The target is a DNA-binding response regulator from the Terrabacteria group, possibly just one domain of it. The site, approached here by a nanobody, spans the target's N-terminal strands, one face of a helix, neighbouring loops and strand residues near the C-terminus.

Target sequence: MTATLNGEEIALTTREFSILDRLLSYPKQVFSRAQLMDEFWDSADAGNLRAVDVYITKLRQKLADCMDFDIVTVRGIGYKVVPR

Starting nanobody: QVQLVESGGGSVQAGGSLRLSCAASGTLSNVNAMGWFRQAPGKEREGVAALVTFASLTYYADSVKGRFTVSLDNAKNTVYLQMNSLKPEDTALYYCAAGRRGFGYLFSAEGWDYWGQGTQVTVSA

In silico complex, binder last:
């Protein structure tokens, strides 16, 4: 399966894609790092919530040319997608 | 509720092109994705292409990459599937779908809340 942004192919790992898909499916809804960890990491990685932050950073970098939405940090709570 | 009405199906020779349309009406506030699935006789329904309704992100099955283009006309609430370089294996009943989720890796039928009746595409050798 192939994702494109503005008609150009973008390379997303399975986990990057899954996180992005979850956020885009529920715009404006905040997902905590724990929620994302529970869903997309196995139980052996539980508690390393900073891994979620790393993936959000990668997504922001890969979507830098996207003008249609922002991945927004809600400080102390989690992340959401907000359509522009 | 959302109503989806497909059109544009038909018969074409291999190598030809068709453009499918799906007009959406009703309450679209919770529709974040629109896309196309297909089902050939005796096979399971599979995802073809999808888009995020508020962004320029599109997703394609590998079997149609480079040949099909999905697009949305927000003013008309109509999603299109431009199908070029058609092959006999593209023969199927094509369904428009809309929902909160279900694009990308989630080309499963789960997460797609609304479905059209389907439009037949037949590609002869």
């Amino acid at each position: 399966m192939t994702a494109t942004l503005n008609g150009e192919e973008i390379a997303l790992t399975t986990r990057e894609f899954s996180i992005l898909d979850r956020l885009l499916s529920y715009p404006k809804q905040v997902f905590s790092r724990a929620q994302l960890m529970d869903e997309f990491w196995d139980s052996a990685d539980a508690g390393n919530l900073r891994a979620v932050d790393v993936y959000i950073t990668k997504l922001r970098q890969k979507l830098a040319d996207c003008m249609d939405f922002d991945i927004v940090t809600v400080r102390g709570i989690g992340y959401k997608v907000v359509p522009r | 509720q959302v109503q989806l009405v497909e059109s544009g199906g038909g018969s074409v020779q291999a190598g030809g092109s068709l453009r499918l349309s799906c007009a959406a009406s009703g309450t679209l506030s919770n529709v974040n994705a629109m896309g196309w699935f297909r089902q050939a006789p005796g096979k399971e329904r599979e995802g073809v292409a999808a888009l995020v309704t508020f962004a320029s992100l599109t997703y394609y099955a590998d079997s149609v990459k480079g040949r099909f283009t999905v697009s949305l006309d927000n003013a008309k609430n109509t999603v299109y599937l431009q199908m070029n370089s058609l092959k006999p294996e593209d023969t199927a009943l094509y369904y428009c779908a809309a929902g909160r989720r279900g694009f990308g890796y989630l080309f499963s039928a789960e997460g797609w809340d609304y479905w059209g009746q389907g439009t037949q595409v037949t590609v002869s050798a």

All structures and binding outcomes here are computed predictions, not measurements. Residues are numbered sequentially along each chain, without an antibody numbering scheme. Every substitution is in the binder, and each variant is built on and compared with the reference, the best design so far.

## Variant 1

Would A55W+Y105F disrupt binding to the target?

Result: Yes, binding is predicted to suffer. In the reference, A55 in CDR2 rests against target D68 and F69, while Y105 in CDR3 only grazes target S18. The variant has no reliable pose. Tryptophan may be too large for the alanine's space, though its effect is not isolated.

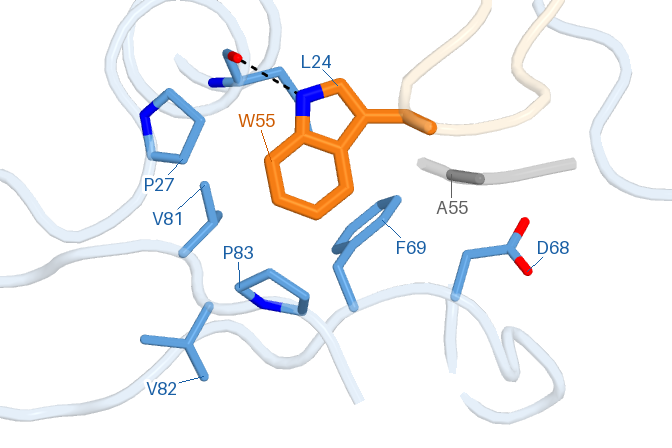
A55W beside target D68 and F69, with the old side chain gray, the new one orange and target residues blue. Throughout, dashed lines are the polar contacts of just the one model drawn; the discussion ignores those that don't recur across predictions.

## Variant 2

How would you summarise the binding consequence of A55D+L57V+F103L+Y105Q?

Result: Greatly reduced predicted binding. Binder L57 in CDR2 had packed against target L5 and F69, and F103 in CDR3 against target D21. No dependable pose emerges, but an aspartate near target D68 could be repelled, and valine reaches less far than leucine.

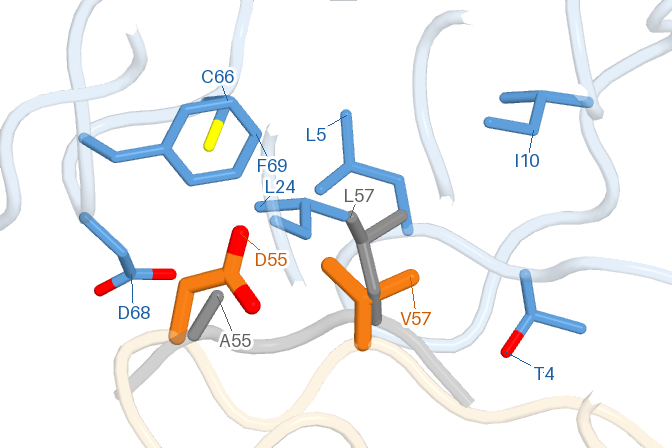
L57V and A55D near target L5, D68 and F69, with the variant laid onto the reference pose.

## Variant 3

Is F54L+L57F+G104T+F107Y a stronger binder than the reference, or a weaker one?

Result: A weaker one, by prediction. Binder F54 in CDR2 had occupied a hydrophobic patch formed by target L24, P27, F69 and P83. In CDR3, F107 lay against target M1 and G104 had no steady contact. The new pose is uncertain, though leucine may cover the patch less well than a ring.

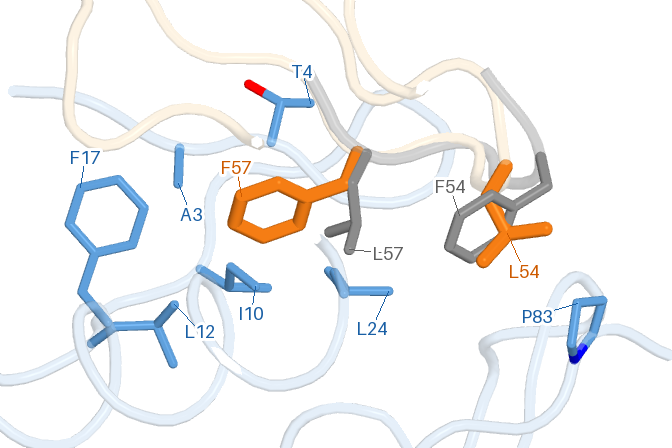
L57F and F54L among target A3, I10, F17, L24 and P83.

## Variant 4

Is R101H+G102F predicted to strengthen or weaken binding?

Result: Neither; predicted binding stays about the same. Both CDR3 positions had only brushed target S25. Now H101 packs against it, and F102 meets target L24 and makes a backbone hydrogen bond to target D21. Binder N32 in CDR1 loses its contact with target P27, perhaps offsetting these gains. The reference is unchanged.

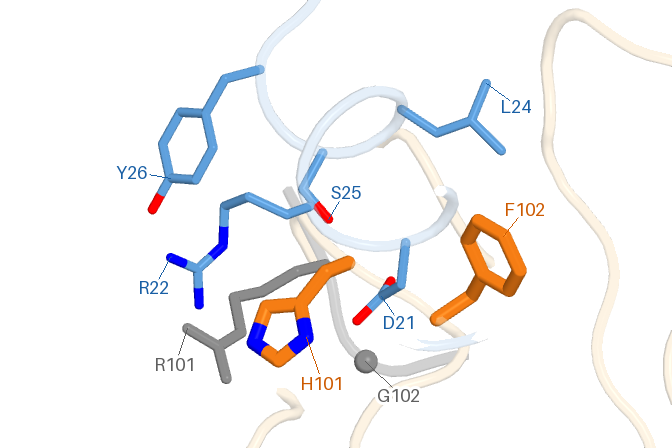
R101H and G102F beside target D21, L24 and S25.

## Variant 5

Would N32F+G102D disrupt binding?

Result: Yes, the prediction is for poorer binding. Binder N32 had leaned on target P27, and the variant cannot be placed reliably. The bulky ring might crowd that loop, or the new acid might sit unfavorably near target D21.

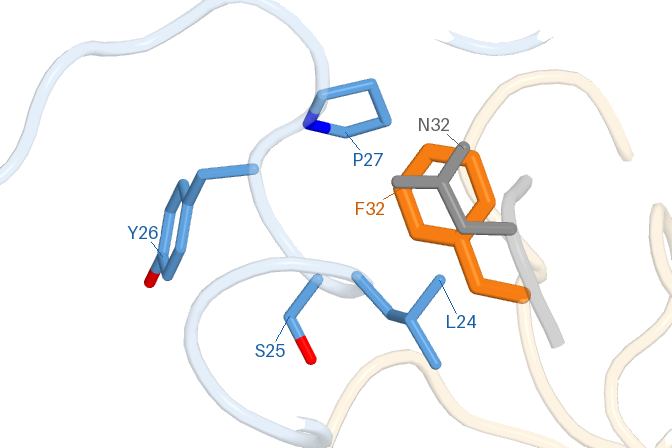
N32F next to target S25, Y26 and P27.

## Variant 6

What is the binding consequence of F54L+L57V?

Result: Reduced predicted binding. Both substitutions shrink side chains that had packed against target F69 and its hydrophobic neighbours. With no trustworthy pose, poorer filling of this surface is a plausible but unconfirmed cause.

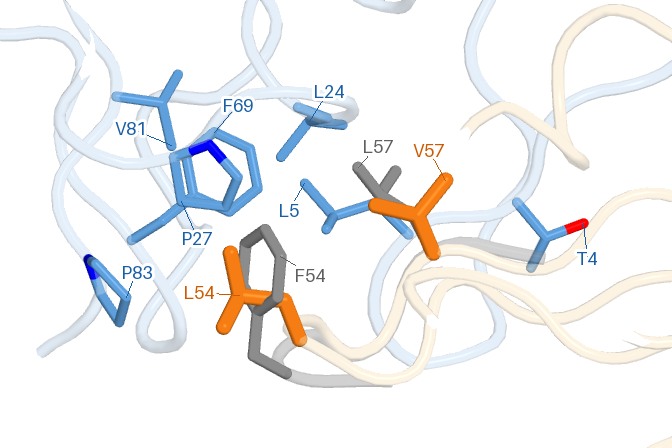
F54L and L57V facing target L5, L24, F69 and P83.

## Variant 7

Which better describes N32V+F54M+R100W+F103K: stronger than the reference, or weaker?

Result: Weaker, as modelled. The substitutions replace the side chains touching target P27 and D21, remove the ring from the hydrophobic patch, and add bulk at CDR3 position 100, which had no steady contact. No clear pose is available to tell these effects apart.

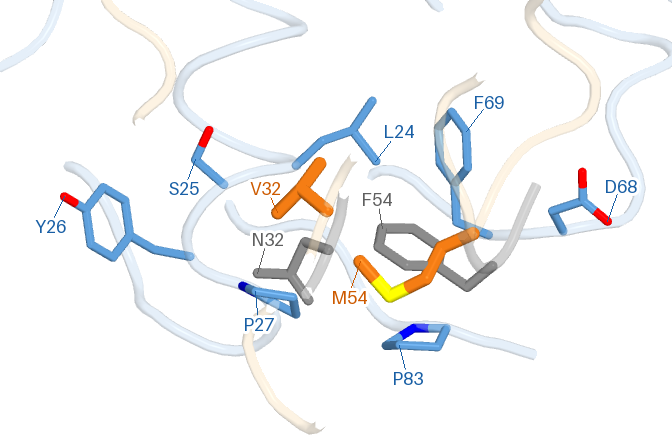
F54M and N32V near target L24, P27, F69 and P83.

## Variant 8

Is A55Y+Y105L expected to strengthen or weaken binding?

Result: It is expected to weaken it. Again a large aromatic replaces the alanine beside target D68 and F69, and again the pose is unresolved. Since binder Y105 made so little contact, crowding at position 55 seems the likelier cause.

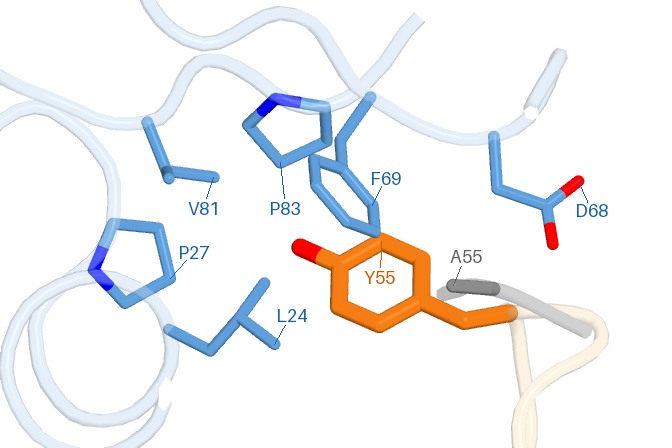
A55Y beside target D68, F69 and P83.

## Variant 9

Would F54Y+T58H disrupt binding?

Result: No, it greatly enhances predicted binding. Binder Y54 keeps a ring against target L24, F69 and P83 and adds a hydrogen bond to the L24 backbone. Binder H58 gives up threonine's side-chain hydrogen bond to target T4 but keeps the backbone pairing with it.

Elsewhere, binder R101 gains a salt bridge with target D21, while binder S56 loses hydrogen bonds to target N6 and D68, and binder N32 leaves target P27. The tyrosine hydroxyl plausibly anchors the ring at the polar edge of the patch, although neither substitution is tested alone. This variant becomes the reference.

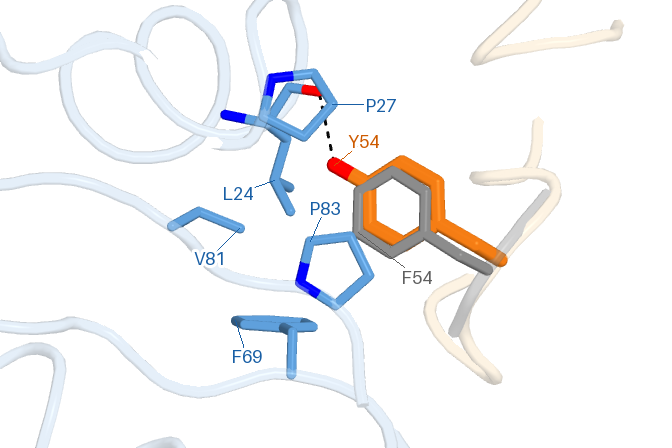
F54Y against target L24, P27, F69 and P83.

## Variant 10

How is the binding effect of A55K+H58Y+F103G+Y105V best summarised?

Result: Sharply reduced predicted binding. Binder A55 had sat against target D68 and F69 and binder H58 had paired with target T4, while the two CDR3 rings made only glancing contacts. The pose is uncertain and the cause cannot be assigned, but even a charge complementary to D68 does not save this combination.

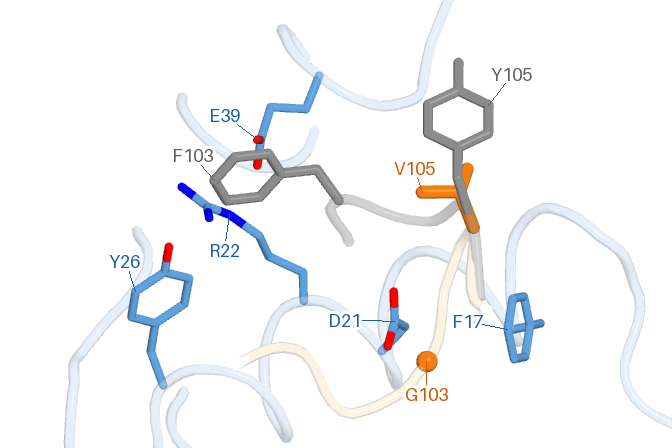
F103G and Y105V near target F17, D21, R22 and Y26, with the variant laid onto the reference pose.

## Variant 11

Is Y54F+H58A a stronger or a weaker binder than the reference?

Result: A much weaker one, by prediction. Binder F54 still packs in the patch, now touching target P27 but not F69, and the hydrogen bond to the L24 backbone is gone. Binder A58 retains the backbone pairing with target T4.

In CDR3, R101 trades its salt bridge with target D21 for a hydrogen bond to target Y26, and R100 loses its packing on target S25 and Y26. This supports a role for the hydroxyl without excluding one for the histidine.

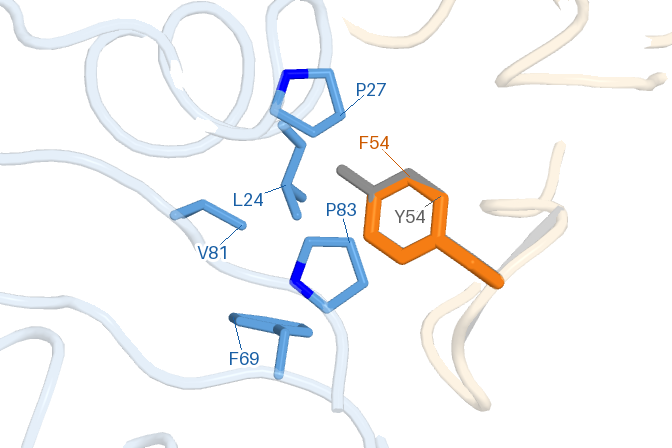
Y54F among target L24, P27, F69 and P83.

## Variant 12

Is S56N+G102Q+F103H+Y105M predicted to strengthen or weaken binding?

Result: It is predicted to strengthen it. Binder N56 in CDR2 keeps serine's backbone bonds with target N6 and D68 and adds a hydrogen bond to N6. Where phenylalanine made only light contact, binder H103 hydrogen bonds to target E39 and packs against E39 and F40. Binder Q102 and M105 merely skim target D21.

The added polar contacts may explain the gain, with credit left to the group. This variant is the new reference.

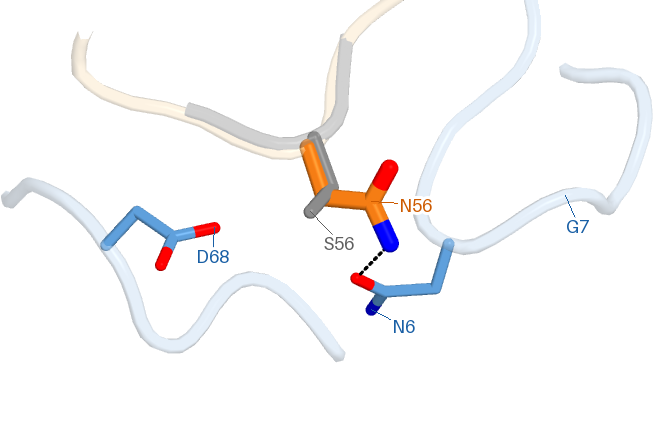
S56N beside target N6, G7 and D68.

## Variant 13

Would Y59H+R100T disrupt binding?

Result: Yes, predicted binding falls steeply. Binder Y59 in CDR2 had bridged target M1, A3 and F17, whereas histidine reaches only F17. Binder T100 loses arginine's hydrogen bond to the target S25 backbone and its packing on S25 and Y26. Framework Y60 also loses contact with target T4. The smaller, more polar ring may fit poorly, but the losses are not separated.

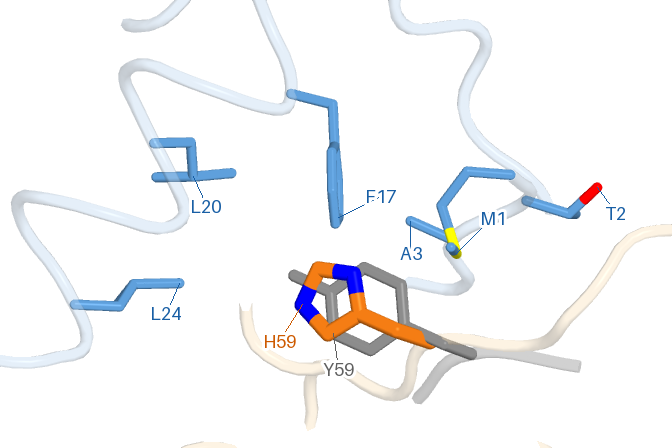
Y59H near target M1, A3 and F17.

## Variant 14

What is the binding consequence of Y59G+F107W?

Result: Greatly reduced predicted binding. Lacking a side chain, binder G59 hardly meets target residues 1 to 3, and binder Y54 slips off target F69. Binder W107 adds target F17 to its M1 contact, and binder N32 and V52 pick up target P27 and L24. These gains apparently cannot make up for the missing tyrosine.

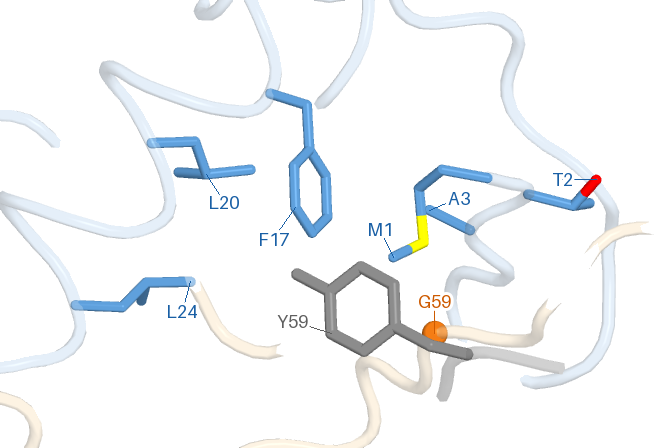
Y59G opposite target M1, T2, A3 and F17.

## Variant 15

Which better describes R100S+F107K: stronger than the reference, or weaker?

Result: Stronger, as modelled. Binder S100 gives up arginine's contacts and only brushes target S25. Binder K107 packs against both target M1 and F17, presumably through its hydrocarbon stem, where phenylalanine met only M1.

Along CDR3, R101 now packs on target Y26, Q102 makes a backbone hydrogen bond to target S25, and M105 reaches target F17, suggesting a better-seated loop. R100 is dispensable here, which points toward Y59H as the problem in variant 13. Both substitutions carry forward into the new reference.

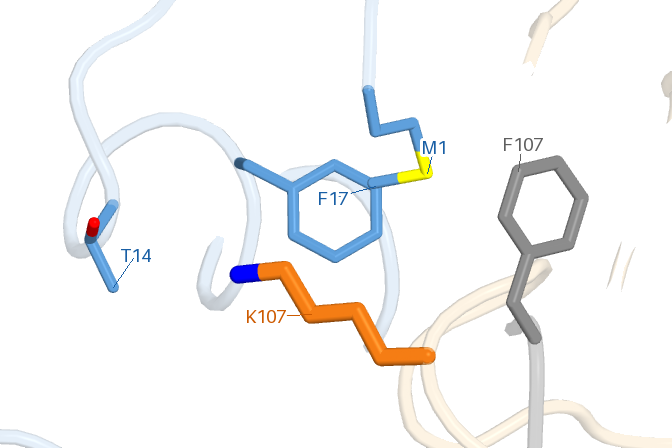
F107K beside target M1, T14 and F17.

## Variant 16

Is H103F+M105L expected to strengthen or weaken binding?

Result: It is expected to weaken it. In the reference, binder H103 now hydrogen bonds to target R22. Phenylalanine loses that bond, instead packing on target L24 and making a backbone hydrogen bond to D21. Binder L105 lacks methionine's contact with target F17, and binder K107 leaves both M1 and F17. The loop seems to shift at the expense of that packing.

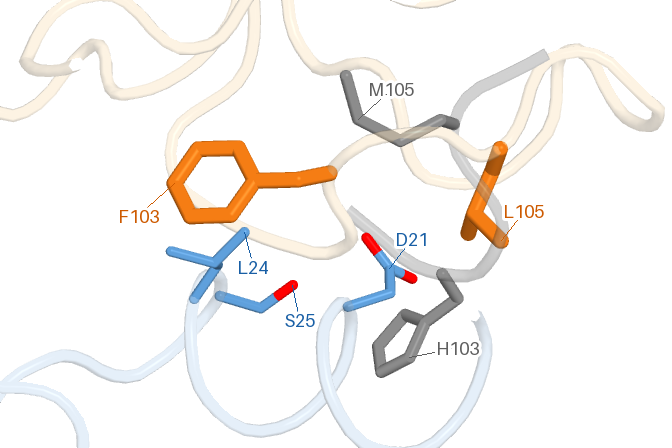
H103F and M105L near target D21, L24 and S25, with the reference binder laid onto the new pose.

## Variant 17

Would Y54I+L57V+S100Q+H103A disrupt binding?

Result: Yes, severely, according to the prediction. Isoleucine has neither the ring nor the hydroxyl that binder Y54 used at the patch, and alanine cannot replace binder H103's bond to target R22. Binder L57 and S100 were making only faint contact. No credible pose emerges, so the first two losses are only suspects.

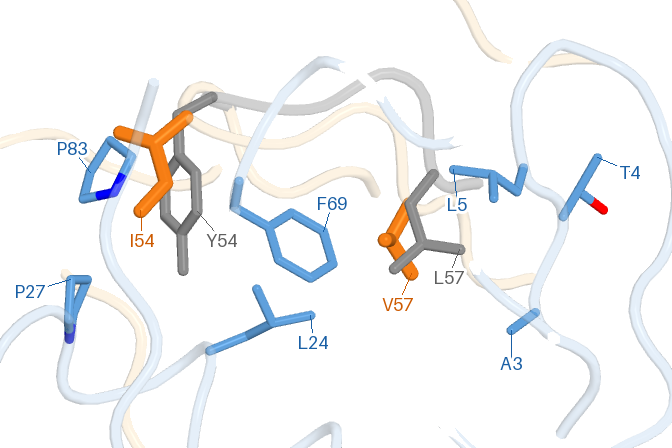
Y54I and L57V facing target L5, L24, P27, F69 and P83.

## Variant 18

How would you summarise the binding effect of N32W+Y59N?

Result: Much reduced predicted binding. Binder N32 had only grazed target S25 and P27, while binder Y59 covered target M1, A3 and F17. The variant has no reliable pose. Losing the tyrosine fits the earlier results at position 59, though tryptophan's bulk could contribute.

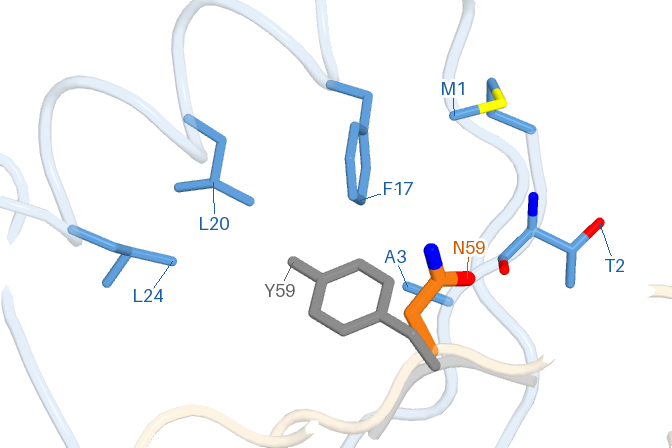
Y59N near target M1, A3 and F17.

## What the target wants

The best design is variant 15, which carries F54Y+S56N+T58H+R100S+G102Q+F103H+Y105M+F107K. It has a confidently modelled interface and far better predicted binding than the start.

Final sequence: QVQLVESGGGSVQAGGSLRLSCAASGTLSNVNAMGWFRQAPGKEREGVAALVTYANLHYYADSVKGRFTVSLDNAKNTVYLQMNSLKPEDTALYYCAAGSRQHGMLKSAEGWDYWGQGTQVTVSA

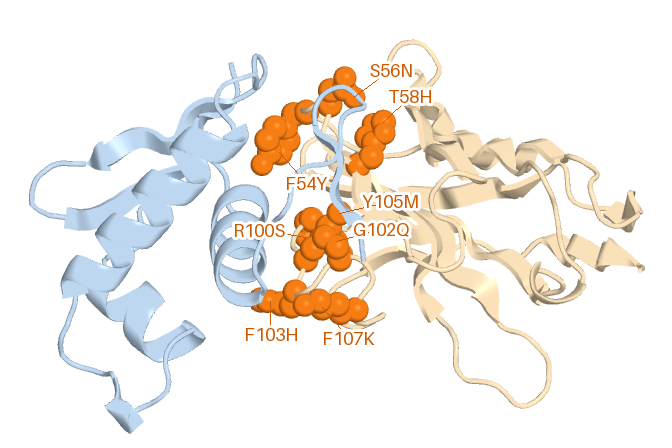
The whole final complex, with the target pale blue, the binder pale orange and side chains that differ from the start as orange spheres.

The predictions favor an interface built on CDR2 and the adjoining framework. Binder N56, H58 and Y60 pair backbone to backbone with target N6, T4 and T2, like a neighbouring strand. Binder D62 hydrogen bonds to target M1 and T2, and binder K65 forms a salt bridge with target E9, although these framework residues were never varied.

Two binder tyrosines flank the pairing. Y54 fills the target's L24, P27, F69 and P83 patch while bonding to the L24 backbone, and Y59 covers target M1, A3 and F17. A small alanine appears to suit position 55.

In CDR3, the predictions favor a small serine at 100, polar Q102 and H103 toward target S25 and R22, and long, flexible M105 and K107 against target F17. Binder G104 adds a backbone hydrogen bond to target D21.

They disfavor removing the ring at 54, shrinking 59, and placing bulk or charge at 55. Variants replacing binder N32 or L57 also all fared worse. Because substitutions always came in groups, these preferences are inferred from combinations.